A nanobody against a gamma-butyrobetaine hydroxylase-like domain

An arginine on a helix of the target, the gamma-butyrobetaine hydroxylase-like N-terminal domain-containing protein from Halomonas, lay among several side chains of the starting nanobody, one of them an aspartate of opposite charge. All structures here were computed, and every outcome is a prediction rather than a measured affinity.

Target sequence: MTAIANSREHLRHTIAPPDGVHLNRRTREVEIRWPDGRTDRLACLTLRAACACSSCLHAKRSGRLALYDADITVVNAKPFGVSGLQLFFSDGHSRGVFPWAYLRELGGAE

Starting binder: QVKLEESGGGLVQAGGSLRLSCAASGSVSRILLLGWFRQAPGKEREFVADIGFYFPSIYYADSVKGRFTIYRDNYKNTVYLQMNSLKPEDTAVYYCNAILIIGYPSYWGQGTQVTVSS

The predicted pose of the binder on its target:
């Protein structure tokens, strides 16, 4: 969780990539298998609300409640280098890059 | 839960400098953004600056760019706001604010008074 996040700028909150990522459209979840054997199932709605792209962060700073379609899904996912995952949502939002440490922490929130 | 403790406020002459500190404790791994808002009497609370914990993200309000610098100490879960070239309009109560990765909208510190005299 915080073991690698130190003062070195390129090492903040880094963890090993997962062994696999599965998009389950029927359940509207993203399933992540981690190297330590843990599997997290993240609701697509949770992921959309947790988007930290610049526009989404601006909204969070402003205190505005965002309304998302309850049926929102992740329609595609692409690796973003070795550090995380770019998620493409059914509402057309695709600017969200989710670092592995962020995804891991989101999975721990249940 | 997250607890935020602020320090470093005070009285300073225009053109002077102050450094604010905010130490976070509790569920600190859940912090997405940690930073500062301020509120002058009779005005709405306004954003000043924040720094991200999962991406290298630093953001400033236009009114403080070039004069204020936010930075963090990863070992202490502490952020600092270095305030240079202070002006009387910077006078306000400065509140530390943590925005979490999910859940509640945010956590707030108790506030620390900054007063800039002309």
């Amino acid at each position: 969780m915080t073991a690698i996040a130190n003062s070195r700028e390129h090492l903040r909150h880094t963890i090993a990539p997962p062994d696999g990522v599965h998009l389950n459209r029927r359940t509207r979840e993203v399933e992540i298998r981690w190297p330590d054997g843990r599997t997290d199932r993240l609701a697509c709605l949770t992921l959309r609300a947790a988007c930290a792209c610049s526009s989404c962060l601006h909204a969070k700073r402003s205190g505005r409640l965002a309304l998302y379609d309850a049926d929102i899904t992740v329609v595609n996912a692409k690796p973003f280098g070795v550090s995380g995952l770019q998620l493409f949502f059914s509402d057309g939002h695709s600017r969200g890059v989710f670092p592995w440490a962020y995804l891991r922490e989101l999975g721990g929130a249940e | 839960q997250v607890k935020l403790e602020e320090s470093g406020g005070g009285l300073v002459q225009a053109g002077g400098s102050l450094r604010l500190s905010c130490a976070a404790s509790g569920s600190v791994s859940r912090i997405l953004l940690l930073g500062w808002f301020r509120q002058a009497p009779g005005k709405e609370r306004e954003f000043v600056a924040d720094i991200g914990f999962y991406f290298p993200s630093i953001y400033y309000a236009d009114s403080v760019k070039g004069r204020f610098t936010i930075y963090r100490d990863n070992y202490k879960n502490t952020v600092y706001l270095q305030m240079n070239s202070l002006k009387p309009e910077d006078t306000a109560v400065y509140y530390c604010n943590a925005i979490l990765i999910i859940g509640y909208p945010s956590y707030w510190g108790q506030g620390t008074q900054v007063t800039v005299s002309s």

Residues are numbered sequentially along each chain, without an antibody numbering scheme. The arginine, target R61, formed a salt bridge with binder D50 and touched binder L33, F47, Y59 and I99. Nearby, binder L32 rested against target A52, L57, K60 and Y102, while binder S29, Y54 and I101 converged on target E105. This design was the first lead.

In complex with the target, the CDR2 mutant F53K/P56D was predicted to have reduced affinity. Binder position 53 only grazed target H13 with either side chain, and position 56 had no steady partner. Yet the pose shifted, costing binder S29 its hydrogen bond to target E105 and binder L32 its packing on target L57 and K60. The two new charges may have acted indirectly.

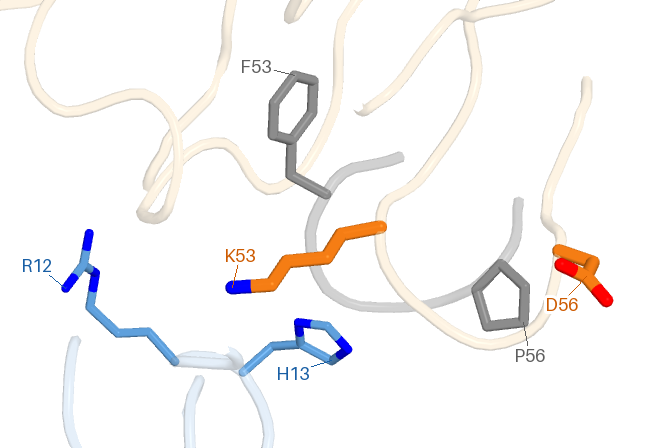
F53K/P56D near target R12 and H13, with old side chains gray, new ones orange and target residues blue. The close-ups each come from a single predicted structure, whose polar contacts are dashed; the text goes by what most predictions agree on, which may be fewer bonds.

L33I/Y59F rendered the binder less potent in the prediction. Binder F59 in CDR2 still packed on target R61, but I33 in CDR1 kept only target L57, whereas leucine had reached both. Binder L32 and I99 also lost packing. Isoleucine branches closer to the backbone than leucine, which may have suited this cluster poorly.

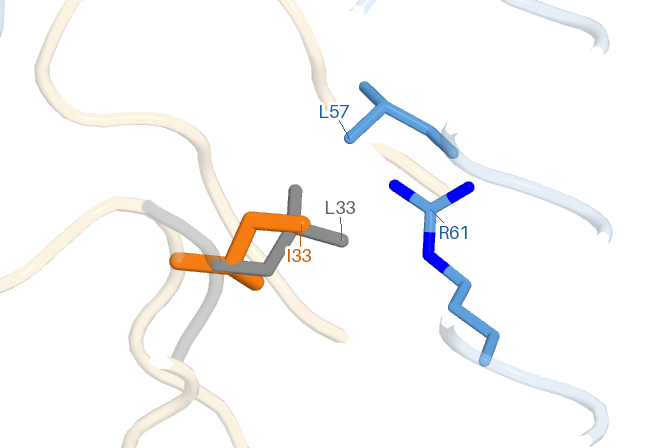
L33I beside target L57 and R61.

The CDR3 mutant I101M/I102L gained predicted affinity. Binder M101 retained the packing on target Y102, E105 and L106 and added a backbone hydrogen bond to target Y102. Binder L102 left target L106 for T46, A49 and A50, and binder R30 engaged target E105. A flexible methionine and a differently branched leucine plausibly fitted these helices better, though their contributions could not be separated. Both entered the current lead.

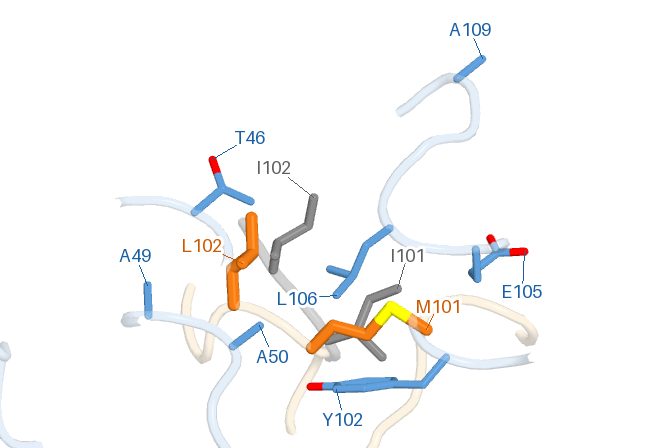
I101M/I102L among target T46, A49, A50, Y102, E105 and L106.

Introduced into this binder, S29A/R30F/Y54F was a predicted setback. In CDR1, S29 had hydrogen-bonded to target E105, and R30 had made both a salt bridge to it and a hydrogen bond to its backbone. Alanine and phenylalanine could supply none of these, and F30 settled on target A109. Binder F54 in CDR2 kept target A101 and Y102 but exchanged target R12 for E105. Removing the glutamate's polar partners was a likely cause.

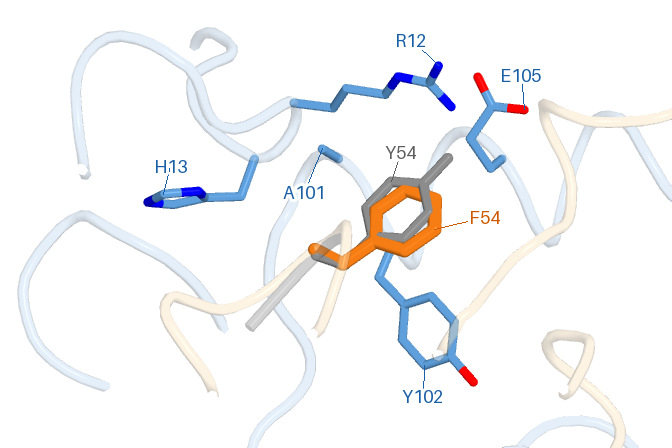
Y54F with target R12, H13, A101, Y102 and E105.

For L32F/Y104H, binding was expected to be far weaker than the current lead's. Binder L32 in CDR1 had nestled among target A52, L57, K60 and Y102, and binder Y104 in CDR3 had touched target L65. The mutant could not be placed with confidence, so its contacts were unknown. A rigid phenyl ring may have been too bulky for the leucine's niche.

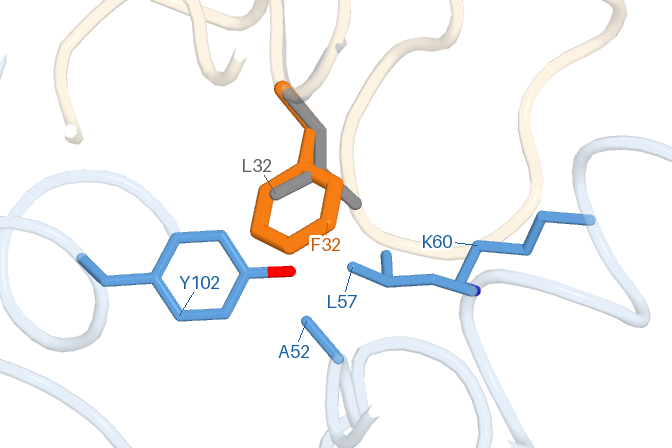
L32F, laid onto the earlier design's pose, among target A52, L57, K60 and Y102.

In modelled binding, the CDR1 mutant R30F/L33V was severely impaired. Binder F30 merely brushed target E105, without the arginine's salt bridge or hydrogen bond, and the shorter V33 reached target L57 but not R61. The pose moved, and binder F53 and Y54 lost their hold on target R12. Two separate anchors appeared to have weakened together.

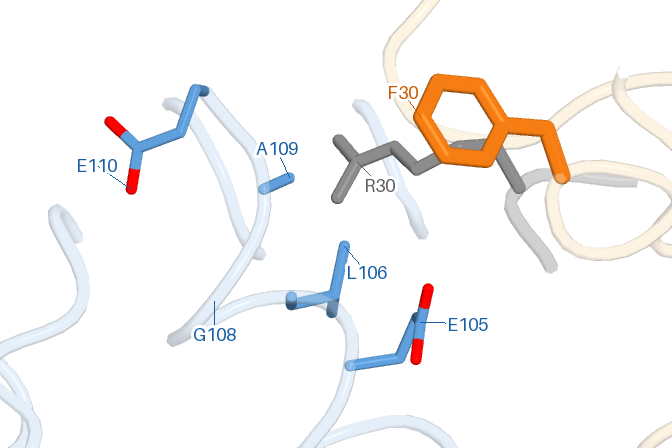
R30F near target E105, L106, G108, A109 and E110.

D50E/I99L was computed to reduce affinity sharply. Binder D50 in CDR2 had paired with target R61, and I99 in CDR3 had lain against target K60 and R61. No reliable complex emerged, although charge and hydrophobic character were both conserved. This suggested that length and branching mattered around the arginine.

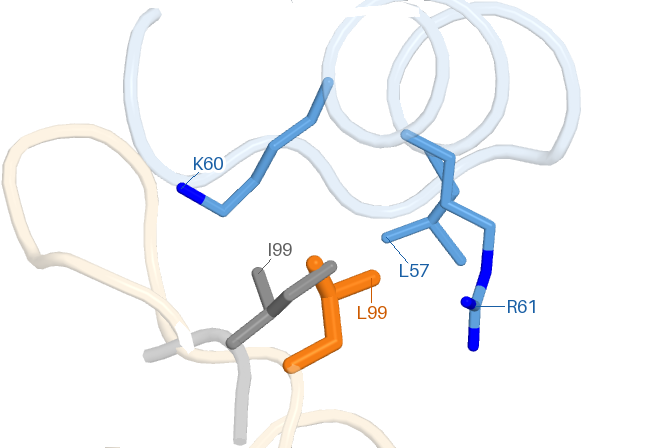
I99L beside target L57, K60 and R61.

L33R/D50T/S57R left the binder far less potent in the model, again without a dependable pose. Binder L33 had packed on target L57 and R61, binder S57 had skimmed both, and binder D50 had supplied the countercharge. Removing that acid while placing two arginines near target R61 probably turned attraction into repulsion.

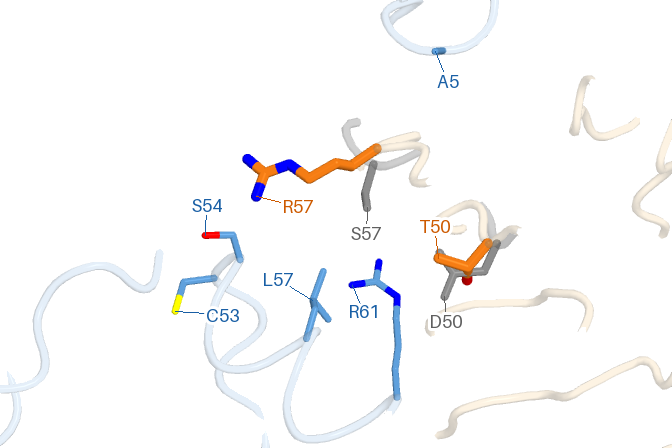
S57R and D50T, laid onto the earlier design's pose, near target C53, S54, L57 and R61.

The F53L/I58T/S106Q mutant gained affinity in the prediction. In CDR2, binder L53 preserved a backbone-to-backbone hydrogen bond with target R12 and now packed on that residue too, while T58 gave up faint contacts with target A5 and H10. In CDR3, binder Q106 reached the backbone of target K60 with a hydrogen bond that the shorter serine had not made. Either new contact could have helped, and all three mutations were carried forward.

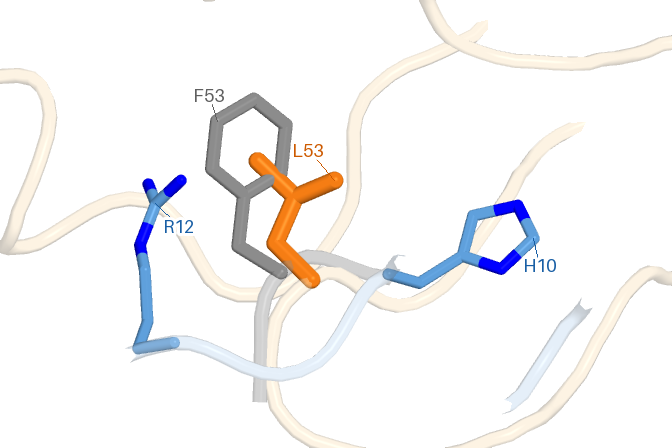
F53L beside target H10 and R12.

I31R/L53F/Y59L was a major setback for predicted binding and yielded no trustworthy pose. Binder I31 in CDR1 had lightly touched target R12, L53 had packed on it, and Y59 had lain against target R61. Phenylalanine at 53 had been accommodated in earlier leads, so suspicion fell more on the new positive charge near target R12 or the missing ring beside target R61.

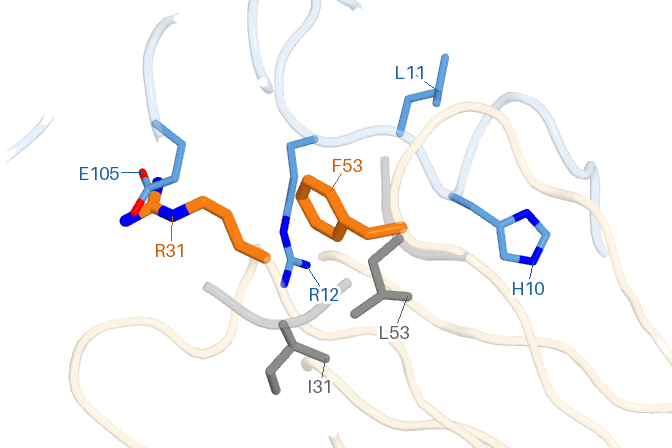
L53F and I31R, laid onto the earlier design's pose, near target H10, L11, R12 and E105.

For R30K/L33V/G52E, much weaker binding was expected than for the current lead, and the model found no convincing arrangement. Lysine kept the charge of binder R30, the partner of target E105, but lacked its broad hydrogen-bonding group. Valine shortened binder L33, which had spanned target L57 and R61. Glutamate added bulk and charge at G52 in CDR2, previously without a steady contact. Any of the three could have been responsible.

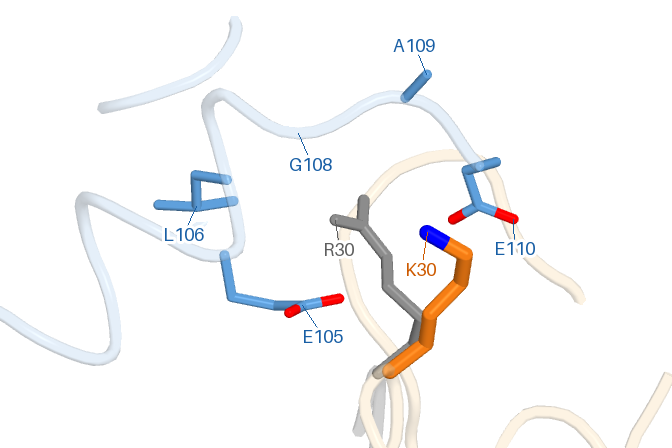
R30K, laid onto the earlier design's pose, near target E105, L106, G108, A109 and E110.

Predicted binding of the CDR3 mutant L100H/Y104S was essentially unchanged. Binder H100 grazed target K60, where leucine had lacked a partner, and S104 gave up the tyrosine's packing on target L65. Binder R30 gained hydrogen bonds to the backbone of target L106 and G108, while binder L33 let go of target R61. Gains and losses may have cancelled, and the lead was retained.

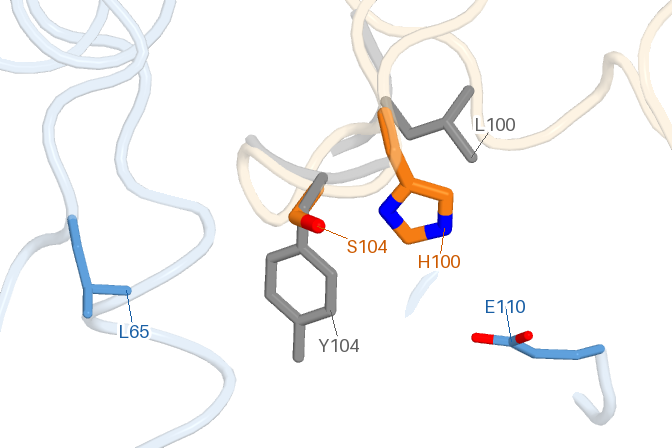
Y104S and L100H with target L65 and E110.

P56D/Y104S was likewise an affinity-neutral change in the computed complex. Binder P56 lost a glancing contact with target L11, position 104 again left target L65, and binder L53 stopped packing on target R12. None of these contacts seemed essential by itself. The tolerance of D56 also hinted that lysine had been the more harmful half of F53K/P56D, although the background differed.

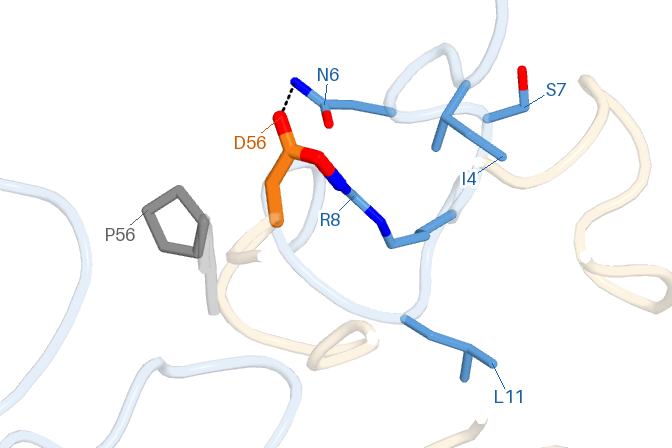
P56D near target I4, N6, S7, R8 and L11.

G52A/L53K/Y104S made the binder less potent by prediction. Binder A52, like the glycine before it, had no steady contact, and S104 lacked the one with target L65. Binder K53 lost both the packing and the backbone hydrogen bond with target R12 and only skimmed target H13. As with the earlier lysine here, the pose shifted, consistent with a positive charge being unwelcome beside target R12.

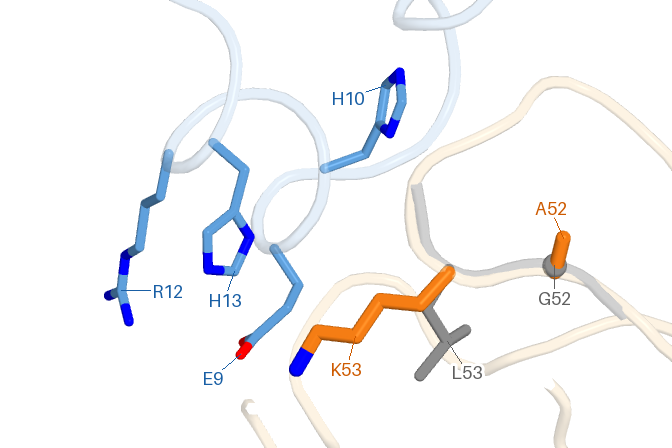
L53K and G52A near target E9, H10, R12 and H13.

The G52A/L100H/Y104S mutant gained modelled affinity and became the current lead. Its CDR3 changes behaved as before, brushing target K60 and releasing target L65, and the extra hydrogen bonds of binder R30 returned. Because L100H/Y104S alone had been neutral, G52A made the difference in this setting. The alanine scarcely touched target L57, but binder F55 gained a backbone hydrogen bond to target H13. Replacing a flexible glycine may have steadied CDR2.

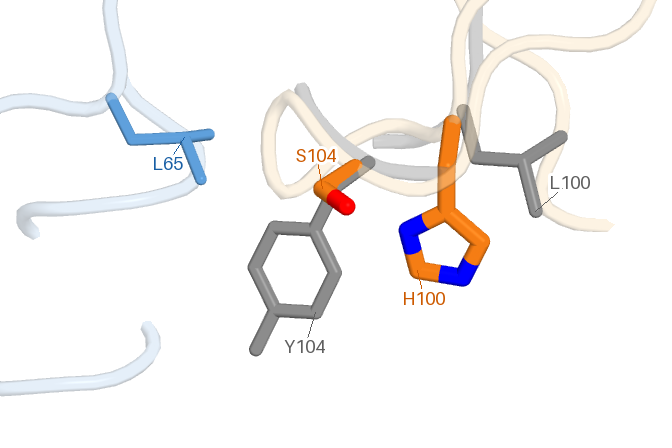
Y104S and L100H with target L65.

Introduced into that lead, L32I/D50G/L53A was a predicted setback. Binder I32 kept target A52, L57 and Y102 but lost K60. Binder G50 abandoned the salt bridge to target R61, and A53 lost its contacts with target R12 and H13. The binder shifted, and new interactions, including a salt bridge from binder R30 to target E110, apparently failed to compensate.

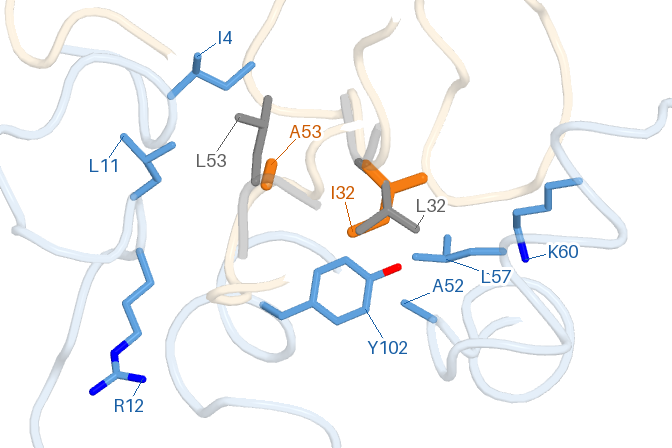
L32I and L53A with target R12, A52, L57, K60 and Y102.

For R30E/L53A/G103H, binding was expected to fall far below the current lead's. Binder E30 put a negative charge near target E105 and forfeited the arginine's salt bridge and its hydrogen bonds to the target backbone. Binder A53 retained only a faint touch on target R12. In CDR3, H103 packed on and hydrogen-bonded to target K60, which glycine had only grazed, but the charge reversal probably outweighed this gain.

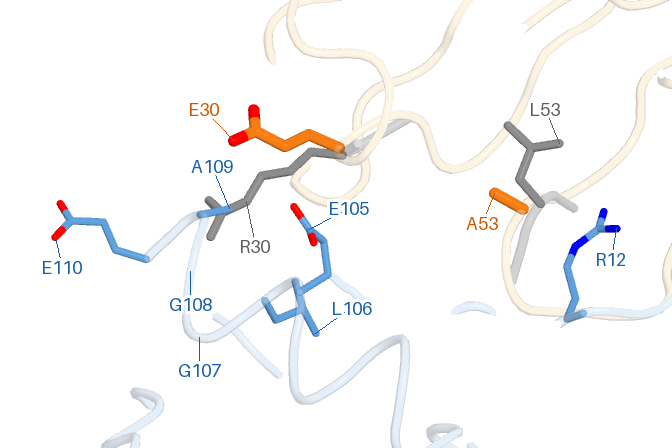
R30E and L53A with target R12, E105, L106, G108 and E110.

The best design overall carried G52A/F53L/I58T/L100H/I101M/I102L/Y104S/S106Q. Its interface was modelled with confidence, and its predicted binding was far better than that of the starting nanobody.

Final binder: QVKLEESGGGLVQAGGSLRLSCAASGSVSRILLLGWFRQAPGKEREFVADIALYFPSTYYADSVKGRFTIYRDNYKNTVYLQMNSLKPEDTAVYYCNAIHMLGSPQYWGQGTQVTVSS

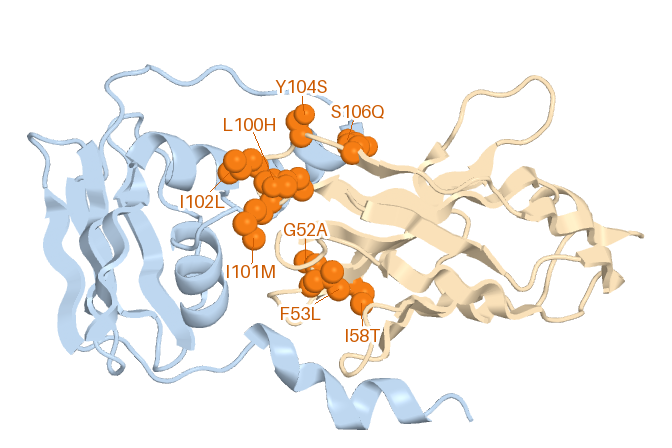
The whole final complex, with the target pale blue, the binder pale orange and side chains that differ from the start as orange spheres.

The predictions favored a binder that met the target's charges with well-matched partners. Target E105 and the backbone just beyond it were best served by binder S29 and R30, and target R61 by binder D50, flanked by F47 and Y59. Between them, the surface around target A52, L57 and K60 suited leucines at binder 32 and 33 and isoleucine at 99. Methionine at binder 101 fitted against target Y102, E105 and L106, leucine at binder 102 covered target A49 and A50, and glutamine at binder 106 reached the backbone of target K60. Near target R12 and H13, the favored CDR2 had alanine at 52, leucine at 53 and aromatic residues at 54 and 55. Binder positions 56, 100 and 104 were more forgiving.

The predictions disfavored added positive charge near target R12 or R61, an acid facing target E105, and replacement of binder R30 or D50. Even conservative exchanges at binder 32, 33 and 99 appeared only in mutants predicted to bind more weakly. Since those mutations always came in combination, the evidence was firmer for preserving each cluster than for any single residue within it.